Engineer: The target is bacterial uL23, a protein of the large ribosomal subunit. Its site comprises a helix, the adjoining loop and strand, and the N-terminal segment.

The target sequence is: MKFAEDIIFAPVVSEKTYDLIETSNTYTFMVDPRANKTEIRLAVAGIFDVTVLNVNTANRKGKVKRTGNVVAKRKSSKRAYVTLAAGDSIDIFGV

The starting antibody Fv is: VH: EVTLKESGPALVKPTQTLTLTCTFSGFSLTTGANAVGWIRQPPGKALEWLANINSFDLKRYNPSLKNRLTISKDTSKNQVVLTMTNMDPVDTATYYCARMYGHVFAVWGQGTMVTVSS VL: DIQMTQSPSSLSASVGDRVTITCLASEDKSDSLAWYQQKPGKAPKLLIYAADTLESGVPSRFSGSGSGTDYTLTISSLQPEDFATYYCQQALRTPLTFGGGTKVEIK

Analyst: All structures and outcomes here are computed, and none of these antibodies has been made or assayed. Numbering is sequential along each chain, rather than by an antibody scheme. Binder residues carry VH or VL, and unprefixed residues belong to the target. Each variant is compared with the incumbent, the best design so far.

Engineer: VL Ser32 in CDR-L1 hydrogen-bonds to Arg41. Give me a verdict on VL p.Ser32Met: tighter, looser or the same?

Analyst: About the same, by prediction, so the starting design stays. Methionine lies against Arg41 and Leu42, and the VL Ser30 backbone gains a hydrogen bond to Arg41, while VH Ala33 leaves Ala43. The gains and losses may cancel.

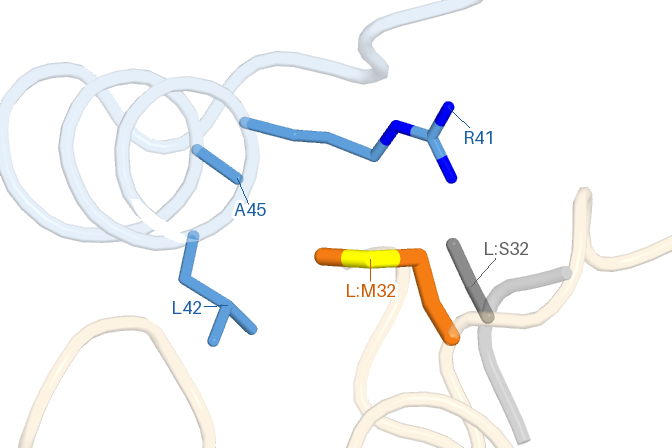
VL p.Ser32Met is shown with the old side chain gray, the new one orange, and target Arg41, Leu42 and Ala45 blue. Each close-up shows one of several predicted models, with close polar atoms joined by dashes; a bond that most other predictions lack is treated as absent in the text.

Engineer: In CDR-H3, VH Tyr101 rests against Met1, Phe3, Leu42 and Ala43 and hydrogen-bonds to the Glu39 backbone, while VH His103 bonds to Asp49. Is VH p.Tyr101Arg with VH p.His103Met harmful or helpful?

Analyst: Very harmful to predicted binding, and the pair is dropped. No reliable bound arrangement emerges. A charge probably suits the tyrosine's hydrophobic surroundings poorly, and methionine cannot replace histidine's hydrogen bond, but their effects cannot be separated.

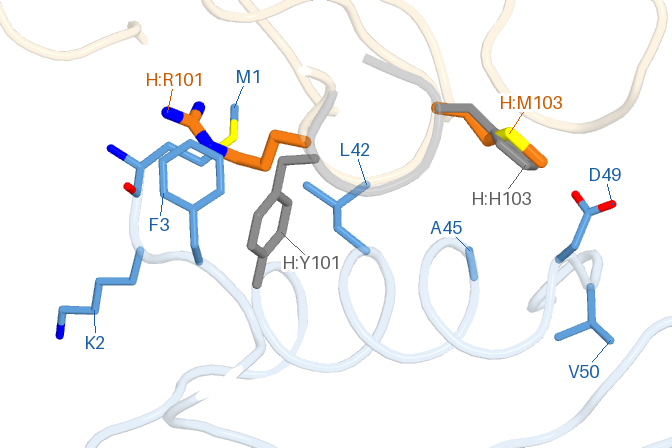
VH p.Tyr101Arg and VH p.His103Met are overlaid on the earlier pose near Met1, Phe3, Leu42 and Asp49.

Engineer: VH Thr31 in CDR-H1 touches Glu5, VH Asn54 in CDR-H2 hydrogen-bonds to the Gly46 backbone, and VL Leu92 in CDR-L3 meets Thr51. Should I worry about combining VH p.Thr31Arg, VH p.Asn54Tyr and VL p.Leu92Phe?

Analyst: Yes, binding is predicted to worsen greatly, so the incumbent holds. The complex is too uncertain to assign contacts. All three side chains grow, which suggests crowding.

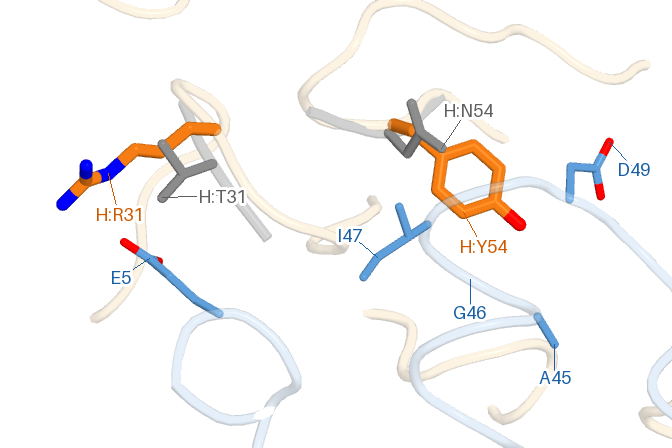
VH p.Asn54Tyr and VH p.Thr31Arg are overlaid on the earlier pose near Glu5, Gly46 and Ile47.

Engineer: VH Asn34 in CDR-H1 only grazes Phe3 and Glu5. Any binding benefit from VH p.Asn34Ser?

Analyst: None. It is a predicted liability, and asparagine stays. The antibody's placement becomes uncertain. Such faint contacts explain little, though serine may be too short to reach the target or support the loop.

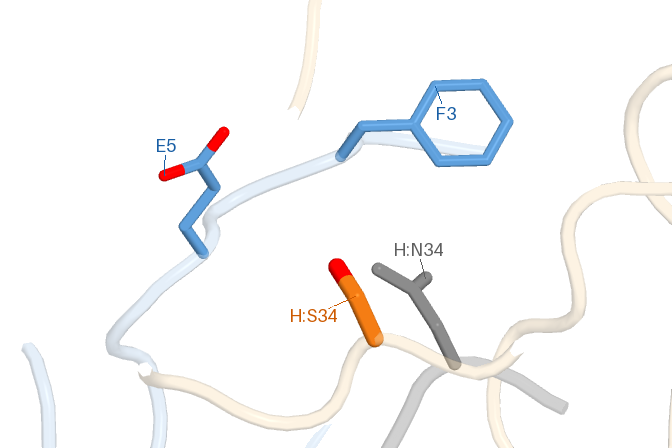
VH p.Asn34Ser is shown beside Phe3 and Glu5.

Engineer: VH Gly102 in CDR-H3 brushes Leu42 and Gly46, VL Ala50 in CDR-L2 skims Thr38 and Arg41, and VL Arg93 in CDR-L3 just reaches Thr51. What is the verdict on VH p.Gly102Asn, VL p.Ala50His and VL p.Arg93Leu together?

Analyst: Much looser in the prediction, and none is kept. There is no dependable structure to inspect. Small residues near the target helix may have little room to grow, although no single replacement can be blamed.

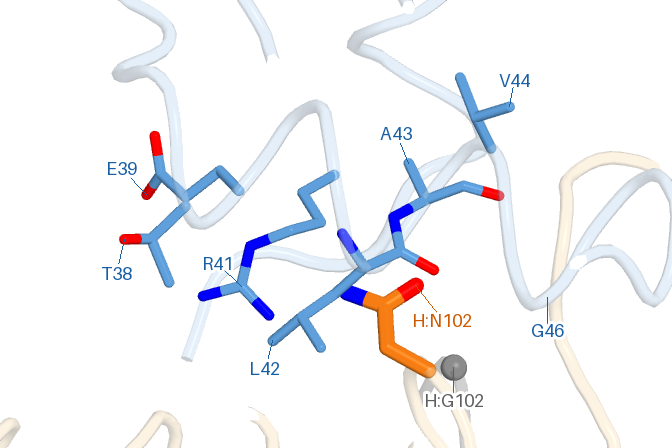
VH p.Gly102Asn is overlaid on the earlier pose near Leu42, Ala43 and Gly46.

Engineer: VH Arg60 in CDR-H2 lies against Asp49 and forms a salt bridge with it. Does VH p.Arg60Ala help or harm when paired with VL p.Arg93Asn, at that light Thr51 contact?

Analyst: It harms modelled binding severely, so both arginines remain. The binding geometry is unresolved. Losing the positive partner for Asp49 is a plausible cause, but the VL replacement may contribute.

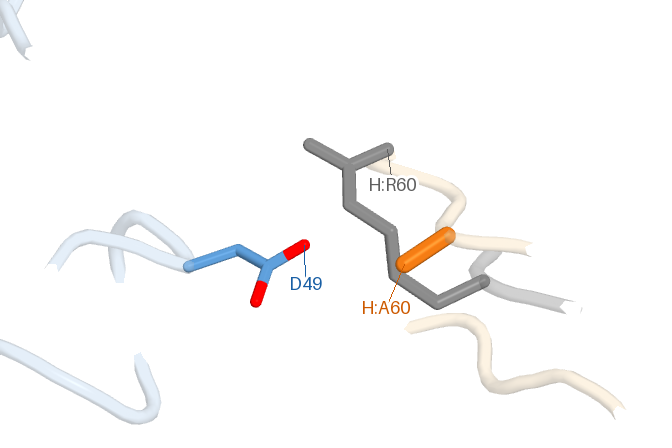
VH p.Arg60Ala is shown with Asp49.

Engineer: I'm worried about VH p.Gly102Tyr alone, where glycine sits just against Leu42 and Gly46. Should I be?

Analyst: Yes, expect far weaker binding. Glycine stays, and the variant has no trustworthy fit to the target. The ring probably lacks room beside the helix, or the loop needs a backbone shape that glycine adopts most easily.

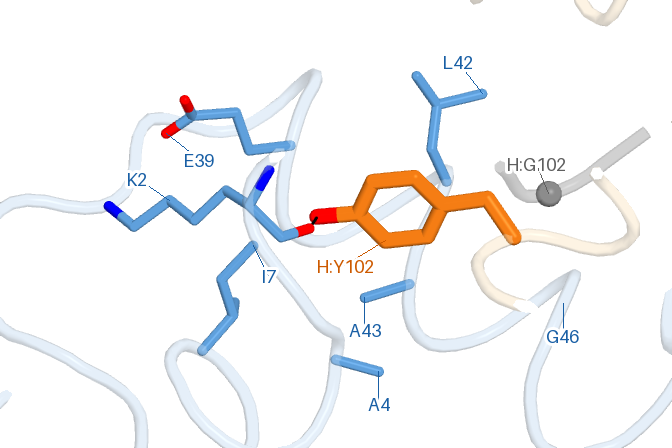
VH p.Gly102Tyr is shown among Ile7, Glu39, Leu42, Ala43 and Gly46.

Engineer: Is there any benefit from VL p.Leu92Lys, replacing the leucine against Thr51?

Analyst: No predicted benefit or harm to speak of, so leucine remains. Lysine only skims Asp49, Val50 and Thr51. VH Leu58 and VH Arg60 pick up Phe48, and VH His103 meets Gly46. However, VH Asn54 loses its Gly46 bond, VH Tyr101 leaves Ala43 and VL Tyr49 leaves Thr38, apparently an even trade.

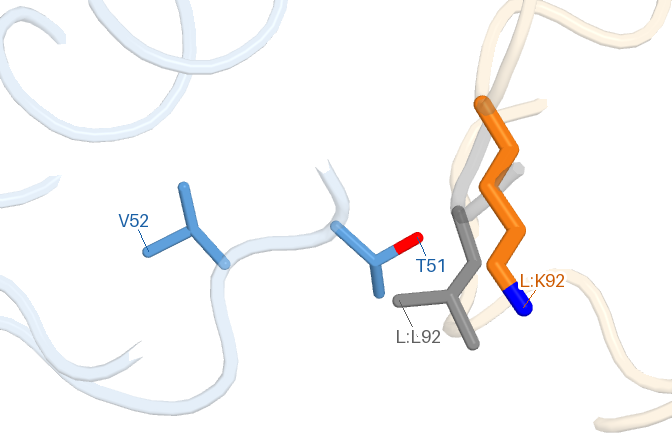
VL p.Leu92Lys is shown beside Thr51 and Val52.

Engineer: VH Phe56 in CDR-H2 contacts Ile47, VL Ser32 bonds to Arg41, and VL Thr53 in CDR-L2 has no consistent partner. Are VH p.Phe56Lys, VL p.Ser32Met and VL p.Thr53Asn together tighter, looser or the same?

Analyst: Tighter, as computed, and all three enter the incumbent. Lysine keeps the Ile47 contact, presumably through its hydrocarbon stem, methionine covers Arg41 and Leu42, and asparagine grazes Thr38. VH Asn54 adds a hydrogen bond to the Ile47 backbone, VH Leu58 reaches Phe48, and the VL Ser30 backbone bonds to Arg41. Since methionine alone is neutral, the gain probably involves the other replacements or the combination.

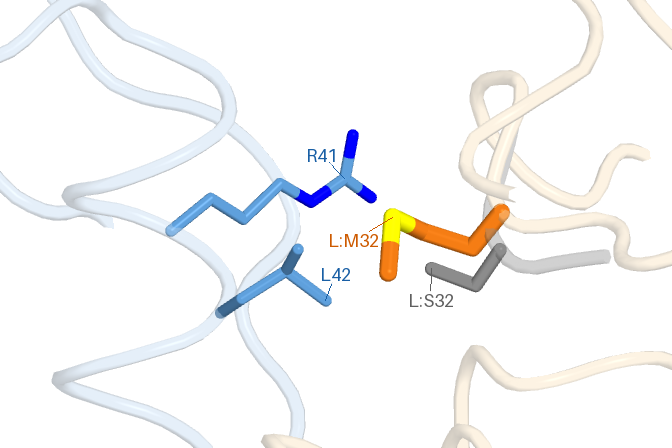
VL p.Ser32Met is shown with Arg41 and Leu42.

Engineer: VH Tyr101 now contacts Met1, Phe3, Ala4 and Leu42 and bonds to the Lys2 and Ala4 backbones. VL Asn53 grazes Thr38, while VL Glu55 in CDR-L2 touches Met1 and bonds to its backbone. Are VH p.Tyr101Trp, VL p.Asn53Gln and VL p.Glu55Phe jointly helpful or harmful?

Analyst: Harmful, the prediction says, and they are set aside. Tryptophan retains only Met1 and Phe3, glutamine still grazes Thr38, and phenylalanine rests on Met1. The hydrogen bonds from these positions disappear, suggesting that aromatic bulk cannot substitute for polar groups along the target's N-terminal backbone.

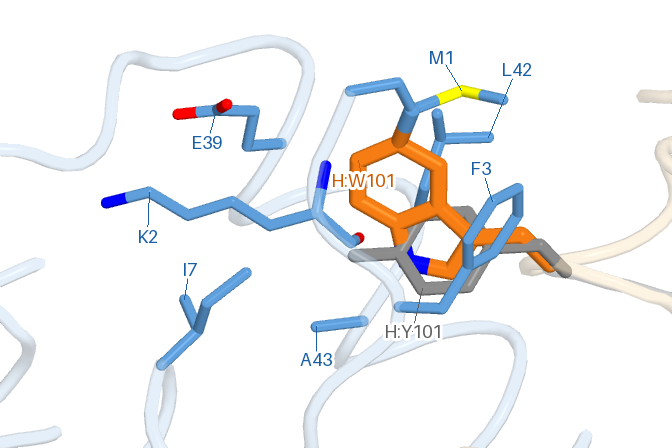
VH p.Tyr101Trp is shown among Met1, Lys2, Phe3 and Leu42.

Engineer: VH His103 hydrogen-bonds to Asp49, and VL Ser30 in CDR-L1 bonds through its backbone to Arg41. Any benefit from VH p.His103Arg with VL p.Ser30Tyr?

Analyst: Yes, a predicted benefit, and both carry forward. Arginine forms a salt bridge with Asp49, lies against Val50, and hydrogen-bonds to Thr51 and the Asp49 and Val50 backbones. Tyrosine keeps the Arg41 bond and reaches Leu53, while the VL Leu92 backbone gains a bond to Thr51. Arginine's reach and charged, hydrogen-donating tip seem suited to this loop, though the tyrosine may share the credit.

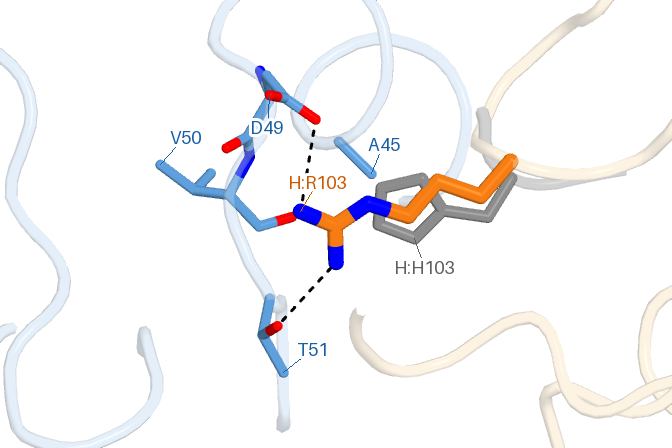
VH p.His103Arg is shown with Ala45, Asp49, Val50 and Thr51.

Engineer: VH Thr31 now lacks a steady contact, VH Gly102 brushes Leu42, Ala45 and Gly46, and VH Arg103 holds Asp49 through Thr51. Might VH p.Thr31Ala, VH p.Gly102Leu and VH p.Arg103Met wreck binding?

Analyst: Yes, predicted binding falls sharply, and the incumbent stands. New contacts cannot be read with confidence. Methionine lacks arginine's charge and hydrogen-bond donors, and leucine may crowd the helix.

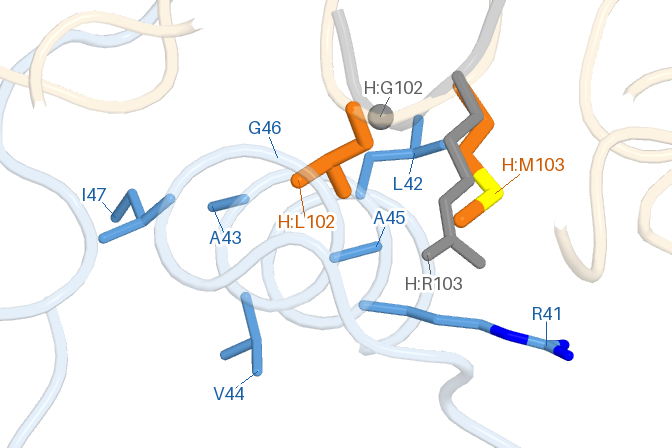
VH p.Arg103Met and VH p.Gly102Leu are overlaid on the earlier pose beside Arg41 through Ile47.

Engineer: VH Val104 in CDR-H3 touches Met1. What is your verdict on VH p.Val104Phe with VH p.Arg103His, which restores histidine opposite Asp49 through Thr51?

Analyst: Looser, by prediction, so neither is adopted. Histidine keeps only a hydrogen bond to Asp49. Phenylalanine contacts Met1 and Leu42, but VH Tyr101 loses Ala43. The reduced polar network may be responsible, or the new ring may disturb the tyrosine.

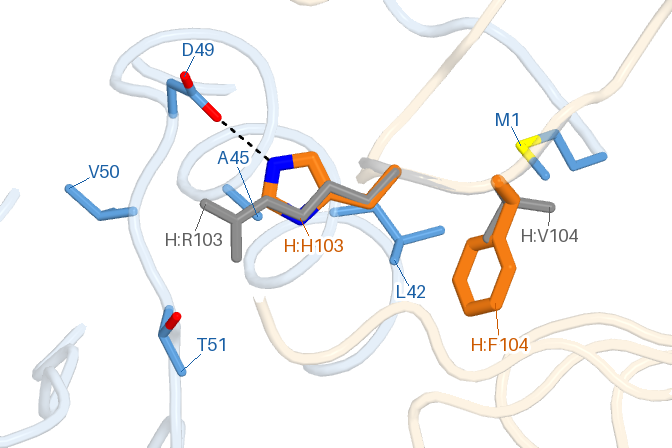
VH p.Arg103His and VH p.Val104Phe are shown with Met1, Leu42, Asp49 and Thr51.

Engineer: VH Arg60 now bonds to the Asp49 backbone alongside its salt bridge, and framework residue VL Tyr49 leans on Met1 and Leu42. Is VH p.Arg60Gln with VL p.Tyr49Lys harmful or helpful?

Analyst: Strongly harmful to the computed complex, and both are discarded. No convincing placement remains. Glutamine cannot form a salt bridge, and lysine puts a charge where a ring covers hydrophobic side chains, so either could matter.

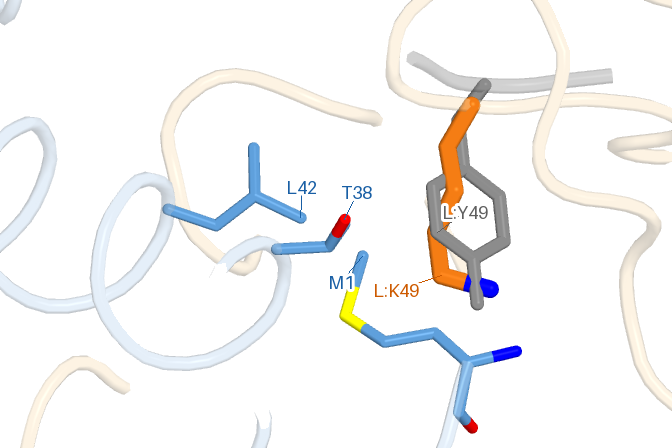
VL p.Tyr49Lys is shown beside Met1, Thr38 and Leu42.

Engineer: VL Lys29 in CDR-L1 makes only glancing contact with Arg41. Is anything gained from VL p.Lys29Ile?

Analyst: Yes, predicted binding improves, and this becomes the incumbent. Isoleucine also scarcely reaches Arg41, and VL Met32 loses Leu42, so the contacts do not explain it. Removing a positive charge near Arg41, or steadying the loop, might help.

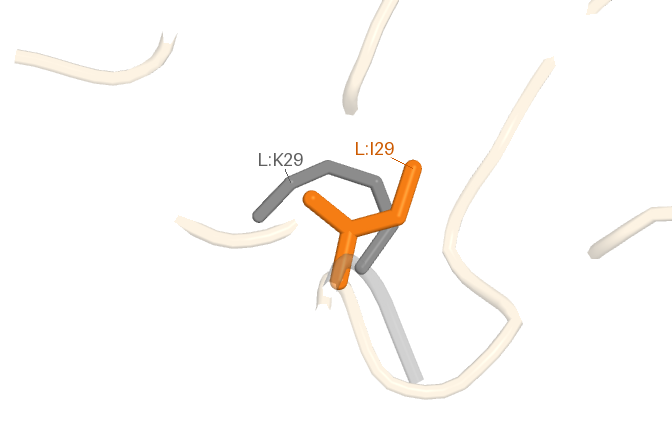
VL p.Lys29Ile is shown with no target residue close enough to draw.

Engineer: VH Leu58 in CDR-H2 touches Asp49, VH Arg103 engages Asp49 through Thr51, and VL Asn53 skims Thr38. Should VH p.Leu58Ile, VH p.Arg103His and VL p.Asn53Ile together worry me?

Analyst: No, modelled binding seems about unchanged, and the incumbent stays. VH Ile58 contacts Phe48 and Asp49, VL Ile53 settles against Thr38, and both VH His103 and VH Asn52 bond to Asp49. VL Tyr49 loses Thr38, and VL Leu92 loses its Thr51 bond. The added contacts may offset the loss of arginine, which appears dispensable in this combination.

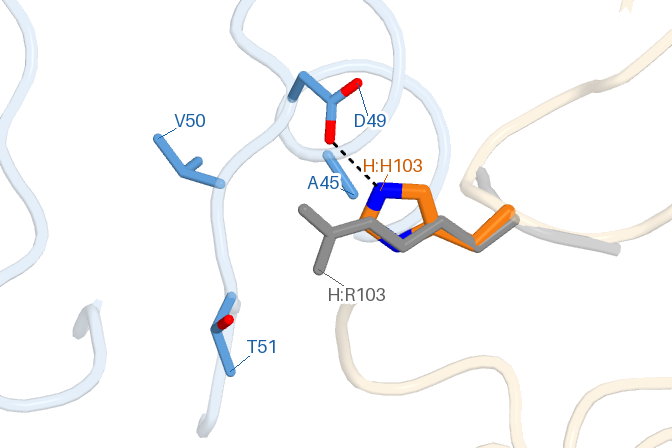
VH p.Arg103His is shown with Ala45, Asp49, Val50 and Thr51.

Engineer: VH Asn34 now hydrogen-bonds to Glu5, and VH Gly102 still brushes Leu42, Ala45 and Gly46. Tighter, looser or the same with VH p.Asn34Met and VH p.Gly102Arg?

Analyst: Far looser, according to the prediction, so neither is retained. The bound structure is unreliable. Methionine would give up the Glu5 bond, and arginine probably fits poorly in the glycine's place.

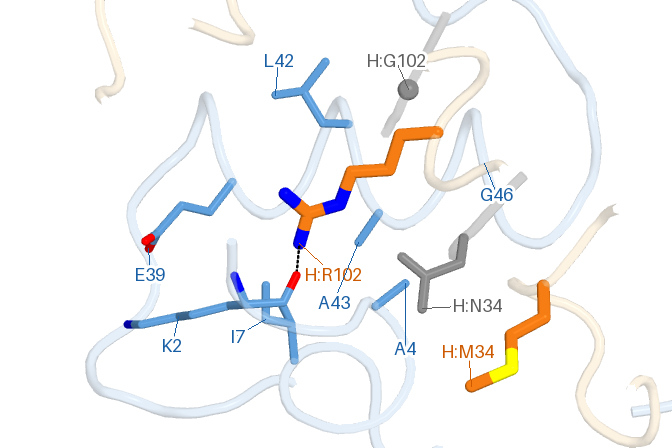
VH p.Gly102Arg and VH p.Asn34Met are shown with Ala4, Glu39, Leu42 and Gly46.

Engineer: Which design is best overall?

Analyst: The one carrying VH p.Phe56Lys, VH p.His103Arg, VL p.Lys29Ile, VL p.Ser30Tyr, VL p.Ser32Met and VL p.Thr53Asn. It is predicted to bind far better than the start, with a confidently modelled interface.

Its sequence is: VH: EVTLKESGPALVKPTQTLTLTCTFSGFSLTTGANAVGWIRQPPGKALEWLANINSKDLKRYNPSLKNRLTISKDTSKNQVVLTMTNMDPVDTATYYCARMYGRVFAVWGQGTMVTVSS VL: DIQMTQSPSSLSASVGDRVTITCLASEDIYDMLAWYQQKPGKAPKLLIYAADNLESGVPSRFSGSGSGTDYTLTISSLQPEDFATYYCQQALRTPLTFGGGTKVEIK

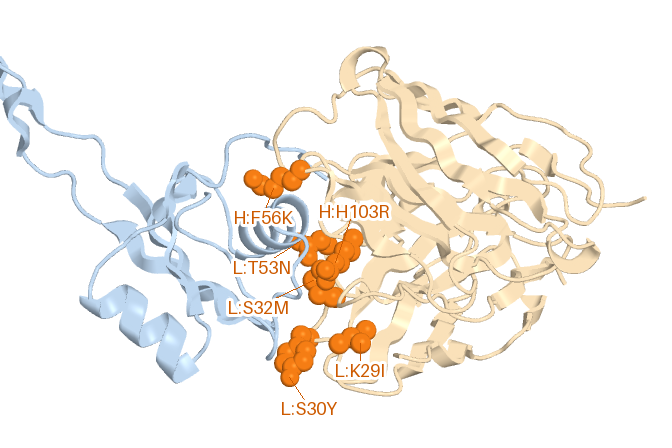
The final complex is shown with the target pale blue, the binder pale orange, and side chains differing from the start as orange spheres.

Engineer: So what does this target want from a binder?

Analyst: The predictions favor positive, hydrogen-donating side chains around Asp49, supplied by VH Arg60 and VH Arg103, although histidine can stand in for the latter alongside other replacements. Over Met1, Phe3 and Leu42, they favor aromatic cover from VH Tyr101 and VL Tyr49, with VH Tyr101 and VL Glu55 also bonding to the target backbone. VH Asn34 and VH Asn54 provide compact polar partners for Glu5 and the Gly46 and Ile47 backbones.

Around these, the favored design has a long VH Lys56 against Ile47 and Phe48, aromatic VL Tyr30 against Leu53, and uncharged VL Ile29. Of those three, only the isoleucine's benefit is isolated.

The predictions argue against shortening VH Asn34, and against combinations that neutralize VH Arg60 or put charges in place of VH Tyr101 or VL Tyr49. Most consistently, they favor keeping VH Gly102: despite its slight contacts, every variant that gives it a side chain fares far worse.